# Antibody Fv substitutions against an Oxalobacteraceae hemerythrin-like protein

The target was a hemerythrin-like domain-containing protein from Oxalobacteraceae.

Target (residues written without a prefix): MQAVKWSPEMSVGVAAMDDAHRALLEELSRLGAAPDDQFATGFLALIAAVERDFRNEEELMEQIDFPALRCHREQHARALSGLHHVAPRVMRGDLAAGREAAKLLPQWFLVHLSTMDVALAAALDAAGLLTQ

Starting Fv (H: heavy, L: light, each numbered sequentially): VH: DVQLQESGPSLVKPSQTLSLTCSVTGDSITFEDWSWIRKFPGNRLEYMGYVFSDSFTHYNPSLKSRISITRDTSKNQYYLDLNSVTTEDTATYYCANFETLYWGQGTLVTVSA VL: DIVLTQSPATLSVTPGNSVSLSCRASQSVLQLLHWYQQKSHESPRLLIKFGDDLESGIPSRFSGSGSGTDFTLSINSVETEDFGMYFCQQLRNGLMTFGGGTKLEIK

In silico complex, binder last:
């Protein structure tokens, strides 16, 4: 699987979302290159980056009373639940579980971007909030 | 093993509602996302819609005024309703898991007077 | 809508030879492109996801490459069970579309 790197094509036109998405993909790249003795720390940094991205998106949804906020939170909760389920295994030295999760997360991200995040960006545009 | 089976009428008259069921066995659908796709005569595939939960659905714009996708987790089933059908809705209808992209067997529905 | 153009429409091959099938998108779909095989009277079977990720249980003679607008499905040393229809599918911006298909047939 070729690595997913940030590109301008991934922009949804909302700077806060684009910045968080770029930061997330940068953490994934660092984690994919991390040697085994740094992987567990990198995995926790990845979880923190995911939490920041989701918090930023949910705050934007709250600002505009986004109708699908509940569904968006559910998608976010499922992704985080998966990462938090794997995290104890990584901390005990099962790095293969963590590396598998880090391979699957970019695929999840692309689908999430192309479905739910695009819908949020369109709603923010309609509300006149795109510049943020 | 997870199994997907579409069911419903094989013949529907124009102007009626086409109603199909996707039954899932071997695992719970509570946390799964689902889609419906159809294949027309001549092998053209058309995406109909997906559901992440009862409150968030995405439908093909060409169908949005006629289509409803719902689910019942207590029965482990997904549903497709397509209103006001015409002969152009004759197709093989598939349900598919949105994430794993595994498709059911398909069911042929003919719309004919 | 993003149009996926598959070429050739029909590809005749002698078993044992290798082939490549093309899928071109009218605008970038990033890596959000999947390849399916469909044989007569069967449902579509996922082969390659996200451009190049071989699905579990699919023979290694299948491979995918590309991103953006140009994608290729390769079959090294075609076997008799490989004949049938091949479709690409994209999911950019929540608007799923499918290519028109390539029929792989015995020469």
């Amino acid at each position: 699987m070729q690595a997913v790197k940030w590109s301008p094509e991934m922009s949804v036109g909302v700077a806060a979302m684009d910045d968080a998405h770029r930061a997330l993909l940068e953490e994934l790249s660092r984690l994919g290159a991390a040697p085994d003795d740094q992987f567990a720390t990198g995995f926790l940094a990845l979880i923190a980056a995911v939490e920041r991205d989701f918090r930023n998106e949910e705050e934007l949804m709250e600002q505009i009373d986004f109708p699908a906020l509940r569904c968006h939170r559910e998608q976010h909760a499922r992704a985080l639940s998966g990462l938090h389920h794997v995290a104890p295994r990584v901390m005990r030295g099962d790095l293969a579980a963590g590396r598998e999760a880090a391979k699957l997360l970019p695929q999840w991200f692309l689908v999430h971007l192309s479905t739910m995040d695009v819908a949020l960006a369109a709603a923010l545009d309609a509300a006149g909030l795109l510049t943020q | 093993d997870v199994q997907l089976q579409e069911s419903g009428p094989s013949l529907v008259k124009p102007s009626q509602t086409l109603s199909l069921t996707c039954s899932v066995t071997g695992d719970s659908i509570t946390f799964e996302d689902w889609s419906w796709i159809r294949k027309f005569p001549g092998n053209r595939l058309e995406y109909m819609g997906y559901v992440f939960s009862d409150s968030f659905t995405h439908y093909n714009p060409s169908l949005k005024s006629r289509i409803s996708i719902t689910r019942d987790t207590s029965k482990n089933q997904y549903y497709l309703d397509l209103n006001s059908v015409t002969t152009e809705d004759t197709a093989t209808y598939y349900c598919a898991n949105f994430e794993t992209l595994y498709w059911g067997q398909g069911t042929l529905v003919t719309v004919s007077a | 809508d993003i149009v996926l153009t598959q070429s050739p429409a029909t590809l005749s091959v002698t078993p044992g030879n290798s082939v490549s099938l093309s899928c071109r998108a009218s605008q970038s779909v990033l890596q959000l492109l999947h390849w399916y095989q469909q044989k007569s009277h069967e449902s579509p079977r996922l082969l390659i996801k996200f451009g190049d990720d071989l699905e579990s249980g699919i023979p290694s003679r299948f491979s995918g490459s590309g991103s953006g607008t140009d994608f290729t499905l390769s079959i090294n040393s075609v076997e008799t069970e490989d004949f049938g229809m091949y479709f690409c599918q994209q999911l950019r911006n929540g608007l799923m579309t499918f290519g028109g298909g390539t029929k792989l047939e015995i020469k």

All structures and binding effects here were predicted by computation, not measured.

## Mutant 1

H:S55D replaced a CDR-H2 serine that only grazed C71. The mutant was predicted to bind better and became the best design so far. The aspartate packed against A68, perhaps because its longer side chain reached further.

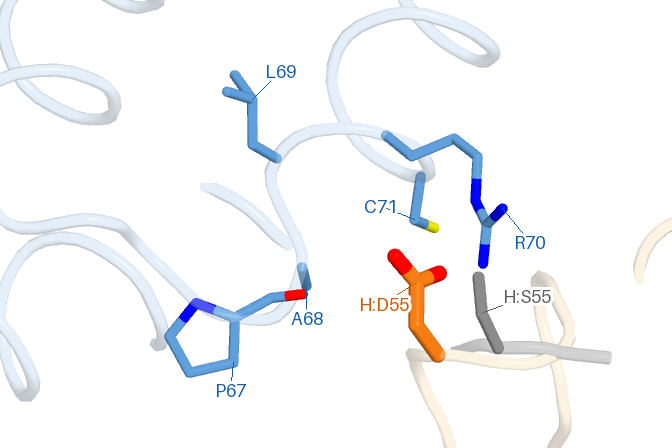
H:S55D near A68 and C71, with the old side chain gray, the new one orange and target residues blue. In every panel, a dashed line is a polar contact in that particular model; the text counts only contacts that most of the models share.

## Mutant 2

H:F98Y added a hydroxyl to the CDR-H3 ring resting on V111 and T115. Predicted binding was sharply reduced, and no reliable complex emerged. This largely nonpolar spot may have offered the hydroxyl neither room nor a hydrogen-bond partner.

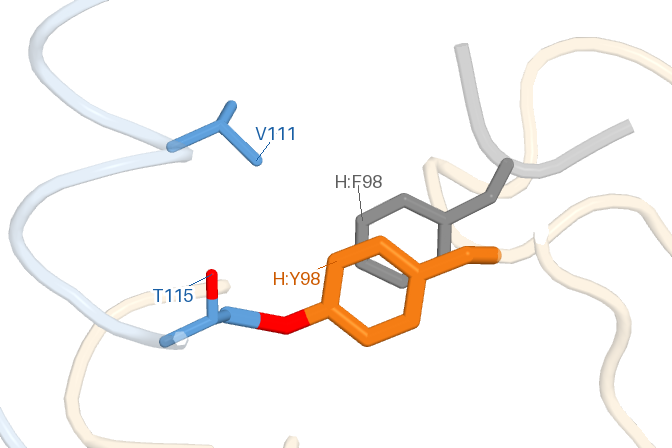
H:F98Y with V111 and T115.

## Mutant 3

H:E32N/H:E99L/H:L101E changed one CDR-H1 and two CDR-H3 residues, none in steady contact with the target. It ranked far worse. H:L99 reached V111, H:N32 brushed R78 and H:T30 gained a backbone hydrogen bond to R78. However, CDR-H2 lost packing on C71, T115 and M116, suggesting that the substitutions had shifted neighboring loops.

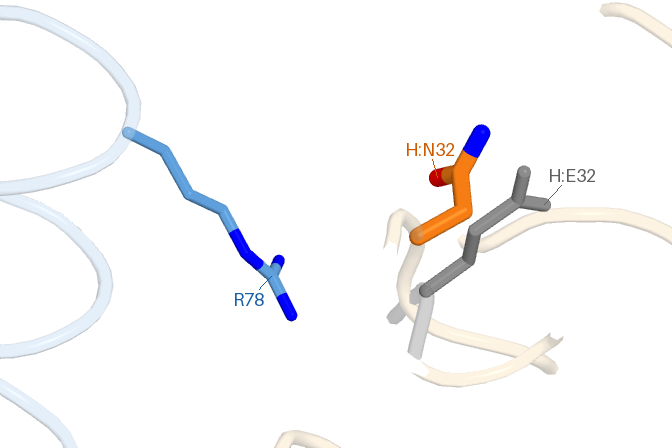
H:E32N beside R78.

## Mutant 4

H:F52N/H:F56V/L:L32M/L:G94F touched both chains. The two CDR-H2 phenylalanines had together covered A68, C71, T115, M116 and A119. L:L32 lay against L110 and V111, and L:G94 shared a backbone hydrogen bond with S114.

This mutant was predicted to bind much worse and could not be placed with confidence. Losing both rings was a plausible cause, though the light-chain substitutions could also have contributed.

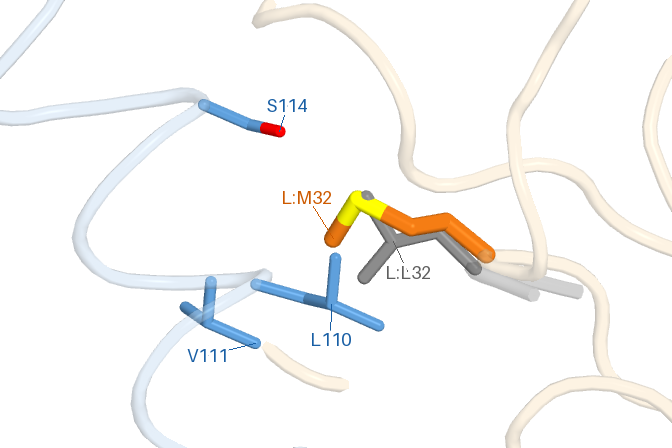
L:L32M with L110, V111 and S114.

## Mutant 5

In H:F52Y/H:F98Y/L:Q31L/L:L91A, the original H:F52 packed on C71, T115 and M116, H:F98 on V111 and T115, and L:L91 on T115. L:Q31 skimmed Q2, A3, V4 and L110.

Predicted binding was greatly reduced, with no dependable pose. H:F98Y had done the same alone, so little could be learned about the other substitutions.

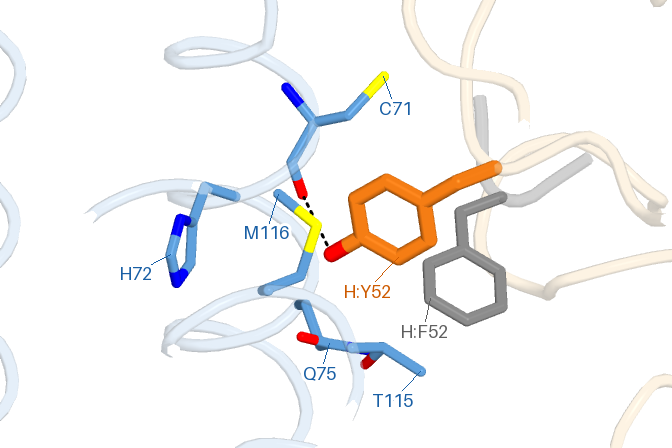
H:F52Y among C71, H72, Q75, T115 and M116.

## Mutant 6

H:D55N/H:F56V/L:L91R replaced the aspartate on A68, the ring spanning A68, C71, M116 and A119, and the CDR-L3 leucine on T115. The result ranked far worse.

Neither new heavy-chain residue kept a steady contact, and L:R91 packed on V111 instead of T115. Valine was probably too short to replace the ring, and arginine may have put a charge in a poorly suited, nonpolar spot.

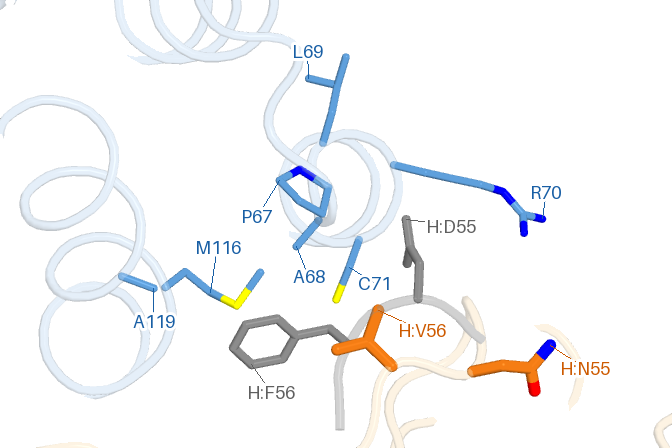
H:F56V and H:D55N near A68, C71, M116 and A119.

## Mutant 7

H:F52L/H:D55G/H:F56S shrank three CDR-H2 side chains that together contacted A68, C71, T115, M116 and A119. It was predicted to bind far worse. H:L52 only brushed M116, the other two lost steady contact, and L:L91 came off T115. The smaller residues probably could not cover the surface that the broad rings had filled.

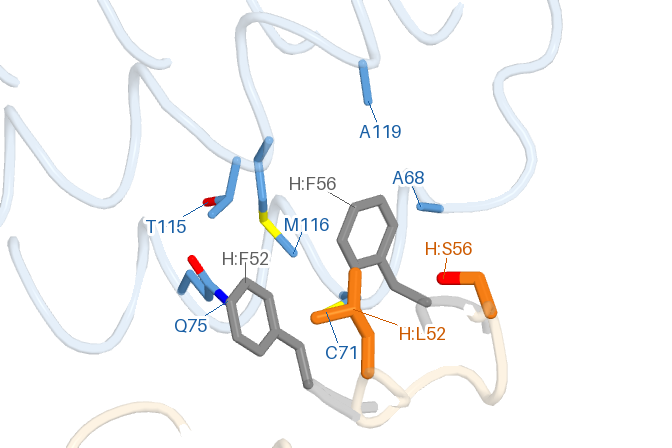
H:F52L and H:F56S with A68, C71, T115 and M116.

## Mutant 8

L:L32F/L:F50Y/L:D52T/L:N93L altered all three light-chain loops. L:L32 had packed on L110 and V111, and L:F50 on Q107 and V111. L:D52 touched M1 and hydrogen-bonded to the Q2 backbone, while L:N93 grazed S114 and V118.

The mutant ranked much worse, and its binding position was uncertain. Extra bulk near V111 might have crowded the helix, but no substitution could be singled out.

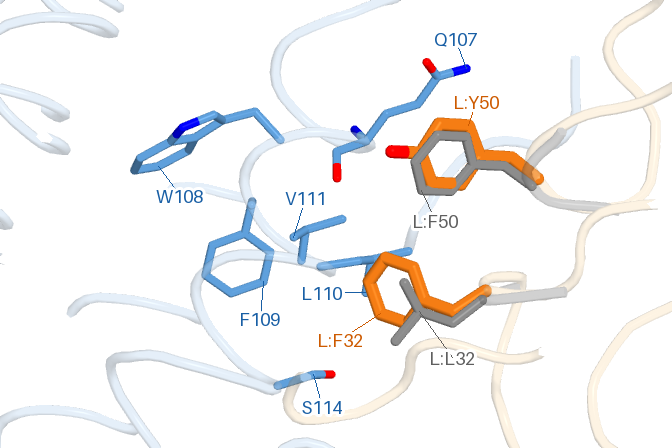
L:L32F and L:F50Y near Q107, L110 and V111, with the mutant overlaid on the earlier design's pose.

## Mutant 9

L:L30I/L:L32N/L:G51V/L:G94Q replaced the CDR-L1 leucines on E9/M10 and L110/V111, a CDR-L2 glycine without steady contacts, and the CDR-L3 glycine bonded to the S114 backbone. Predicted binding improved, and all four were carried forward.

L:I30 kept the same partners, and L:V51 stayed off the target. L:N32 packed on L110 and hydrogen-bonded to its backbone and to S114. L:Q94 retained the backbone bond while adding packing on T115 and V118. The two amides likely helped by combining packing with polar bonding, although neither was added alone.

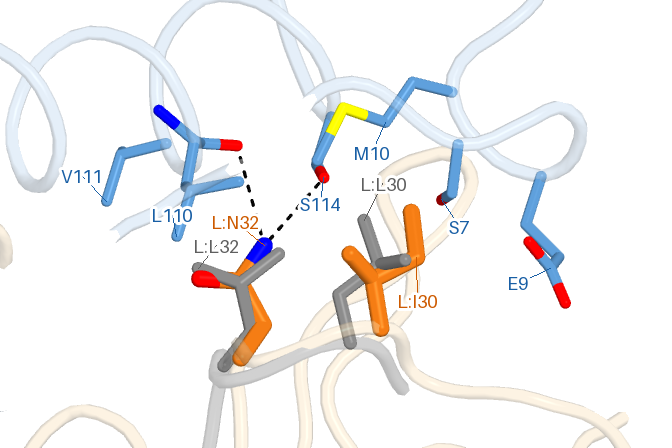
L:L30I and L:L32N with E9, M10, L110 and S114.

## Mutant 10

H:E32N, now on its own, neutralized a glutamate that lightly touched R78. It ranked worse than the best design so far. The asparagine brushed Q75, while neighboring H:D33 lost its Q75 hydrogen bond and R78 salt bridge, and H:F31 its backbone bond to R78. The glutamate may have helped position CDR-H1 beside the arginine.

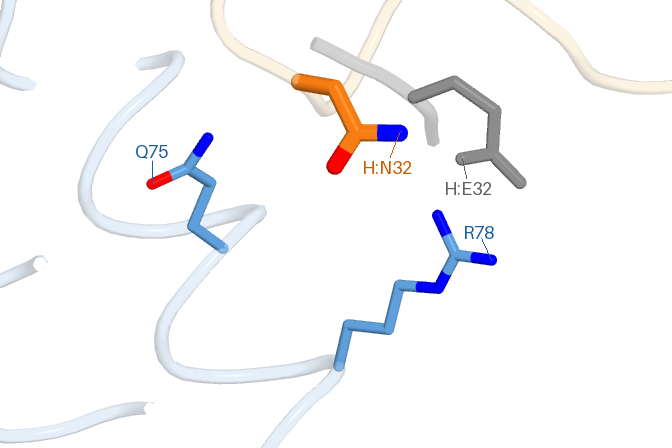
H:E32N near Q75 and R78.

## Mutant 11

In H:F31I/L:S28L/L:D53G, the phenylalanine had packed and backbone-bonded to R78, and the serine had touched E9. The aspartate had packed on M1, salt-bridged to K103 and hydrogen-bonded to Q107. Predicted binding dropped steeply.

L:L28 still met E9, but H:I31 and L:G53 made no steady contact, and H:D33 lost Q75 and R78. Removing polar anchors on both chains probably contributed.

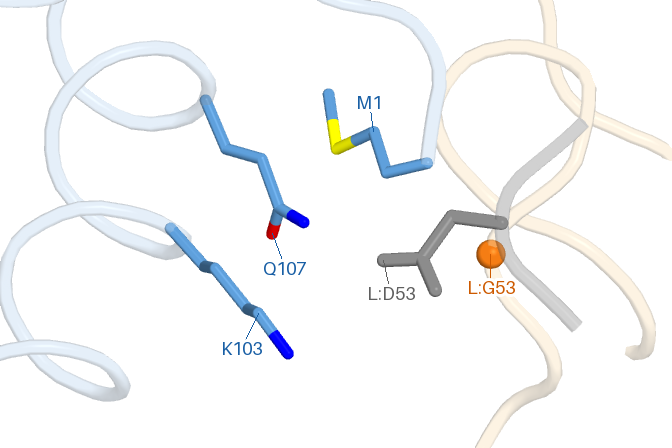
L:D53G with M1, K103 and Q107.

## Mutant 12

H:T57I changed a CDR-H2 threonine with no steady target contact. Predicted binding was essentially unchanged, and the substitution was not kept. Isoleucine also stayed clear of the target. The hydrogen bonds from H:F31 to R78 and H:D33 to Q75 disappeared, suggesting that neither was decisive.

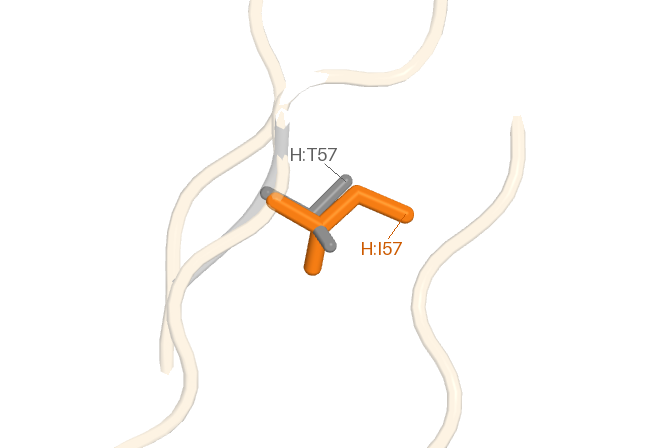
H:T57I, with no target residue close enough to draw.

## Mutant 13

H:E32V/H:S53R/L:R92K replaced light contacts with R78 and C71, respectively, and an arginine hydrogen-bonded to the E9 backbone. The mutant ranked far worse.

H:R53 packed on C71 and formed a salt bridge with E74, but H:F56 came off C71 and M116, and H:D33 lost its R78 salt bridge. L:K92 only grazed E9 and S114. The new charge pair apparently could not offset these losses.

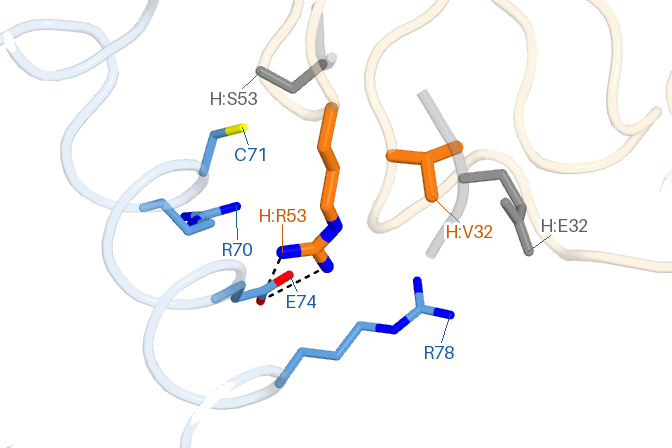
H:S53R and H:E32V near C71, E74 and R78.

## Mutant 14

L:Q94E put a charge on the glutamine that packed on T115 and V118 and backbone-bonded to S114. It was predicted to bind much worse. Glutamate kept S114 and T115 but lost V118, and L:N32 let go of L110. A carboxylate is costly to shield from water, which may explain why a near-identical shape was not enough.

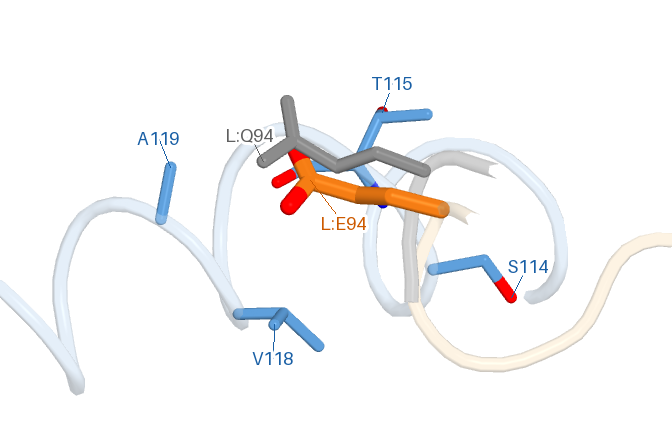
L:Q94E with S114, T115 and V118.

## Mutant 15

L:Q94L swapped that same glutamine, with its S114, T115 and V118 contacts, for a hydrophobic residue. Predicted binding was again greatly reduced. Leucine held only T115, from which H:Y50 and H:F52 withdrew, and L:R92 now made a backbone bond to S114. Leucine's branched shape may have fitted poorly where glycine and glutamine had both been accommodated.

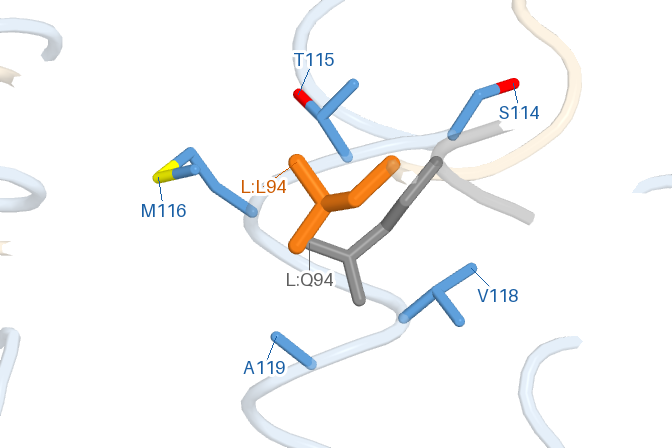
L:Q94L with S114, T115 and V118.

## Mutant 16

H:F31G/L:R92N/L:N93G removed the ring on R78, the arginine bonded to the E9 backbone and an asparagine skimming S114 and V118. It ranked far worse and yielded no trustworthy pose. The new glycines may have loosened their loops, or the arginine may have been missed.

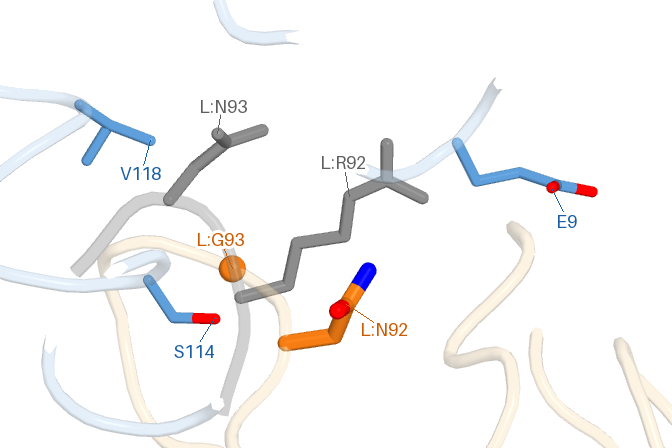
L:R92N and L:N93G near E9, S114 and V118, with the mutant overlaid on the earlier design's pose.

## Mutant 17

H:F31N/H:D54E/H:T100G changed the phenylalanine that packed and backbone-bonded to R78, plus CDR-H2 and CDR-H3 residues without steady contacts. This mutant was predicted to bind better, and all three substitutions were kept.

H:E54 packed on R70 and C71 and salt-bridged to R70, plausibly thanks to its extra methylene. H:N31 only brushed R78, but H:T30 took over the backbone bond, and H:S53 gained contacts with E74 and Q75. H:G100 stayed off the target. Individual contributions were not separated.

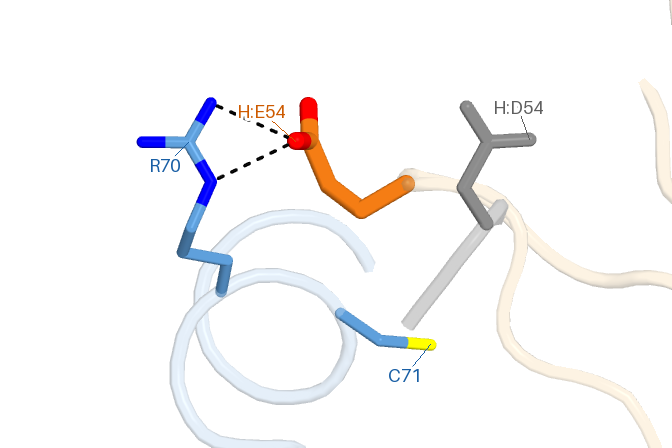
H:D54E with R70 and C71, with the old binder overlaid on the new pose.

## What the predictions favored

Mutant 17 was the best overall. It combined the substitutions of mutants 1, 9 and 17, had a confidently modelled interface and ranked far better than the start.

Final sequences: VH: DVQLQESGPSLVKPSQTLSLTCSVTGDSITNEDWSWIRKFPGNRLEYMGYVFSEDFTHYNPSLKSRISITRDTSKNQYYLDLNSVTTEDTATYYCANFEGLYWGQGTLVTVSA VL: DIVLTQSPATLSVTPGNSVSLSCRASQSVIQNLHWYQQKSHESPRLLIKFVDDLESGIPSRFSGSGSGTDFTLSINSVETEDFGMYFCQQLRNQLMTFGGGTKLEIK

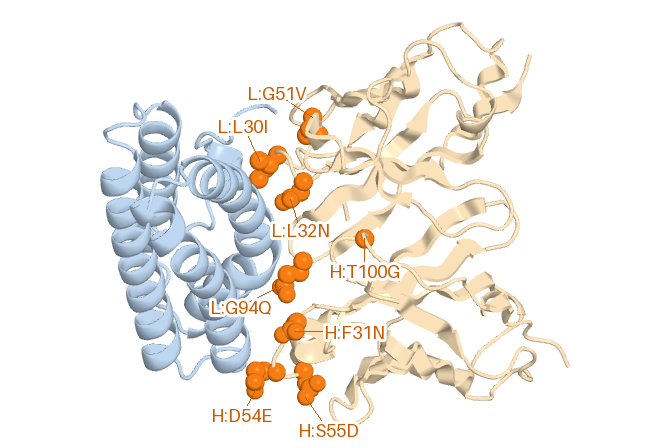
The final complex, with the target pale blue, the binder pale orange and side chains differing from the start as orange spheres.

The predictions favored phenylalanines at H:52 and H:56 over C71 and M116, and nonpolar cover around V111 from H:F98, L:F50 and L:L91. Neutral amides suited L:32 and L:94, on either side of S114. Around this core, acidic H:D33 and H:E54 paired with R78 and R70, while L:D52 and L:D53 bonded to Q2 and Q107. L:S28, L:I30 and L:R92 held the E9/M10 region.

The clearest things to avoid, each tested alone, were tyrosine at H:98, glutamate or leucine at L:94 and, less severely, asparagine at H:32. Shrinking the CDR-H2 rings or replacing L:R92 was also disfavored, though only ever in combination with other substitutions.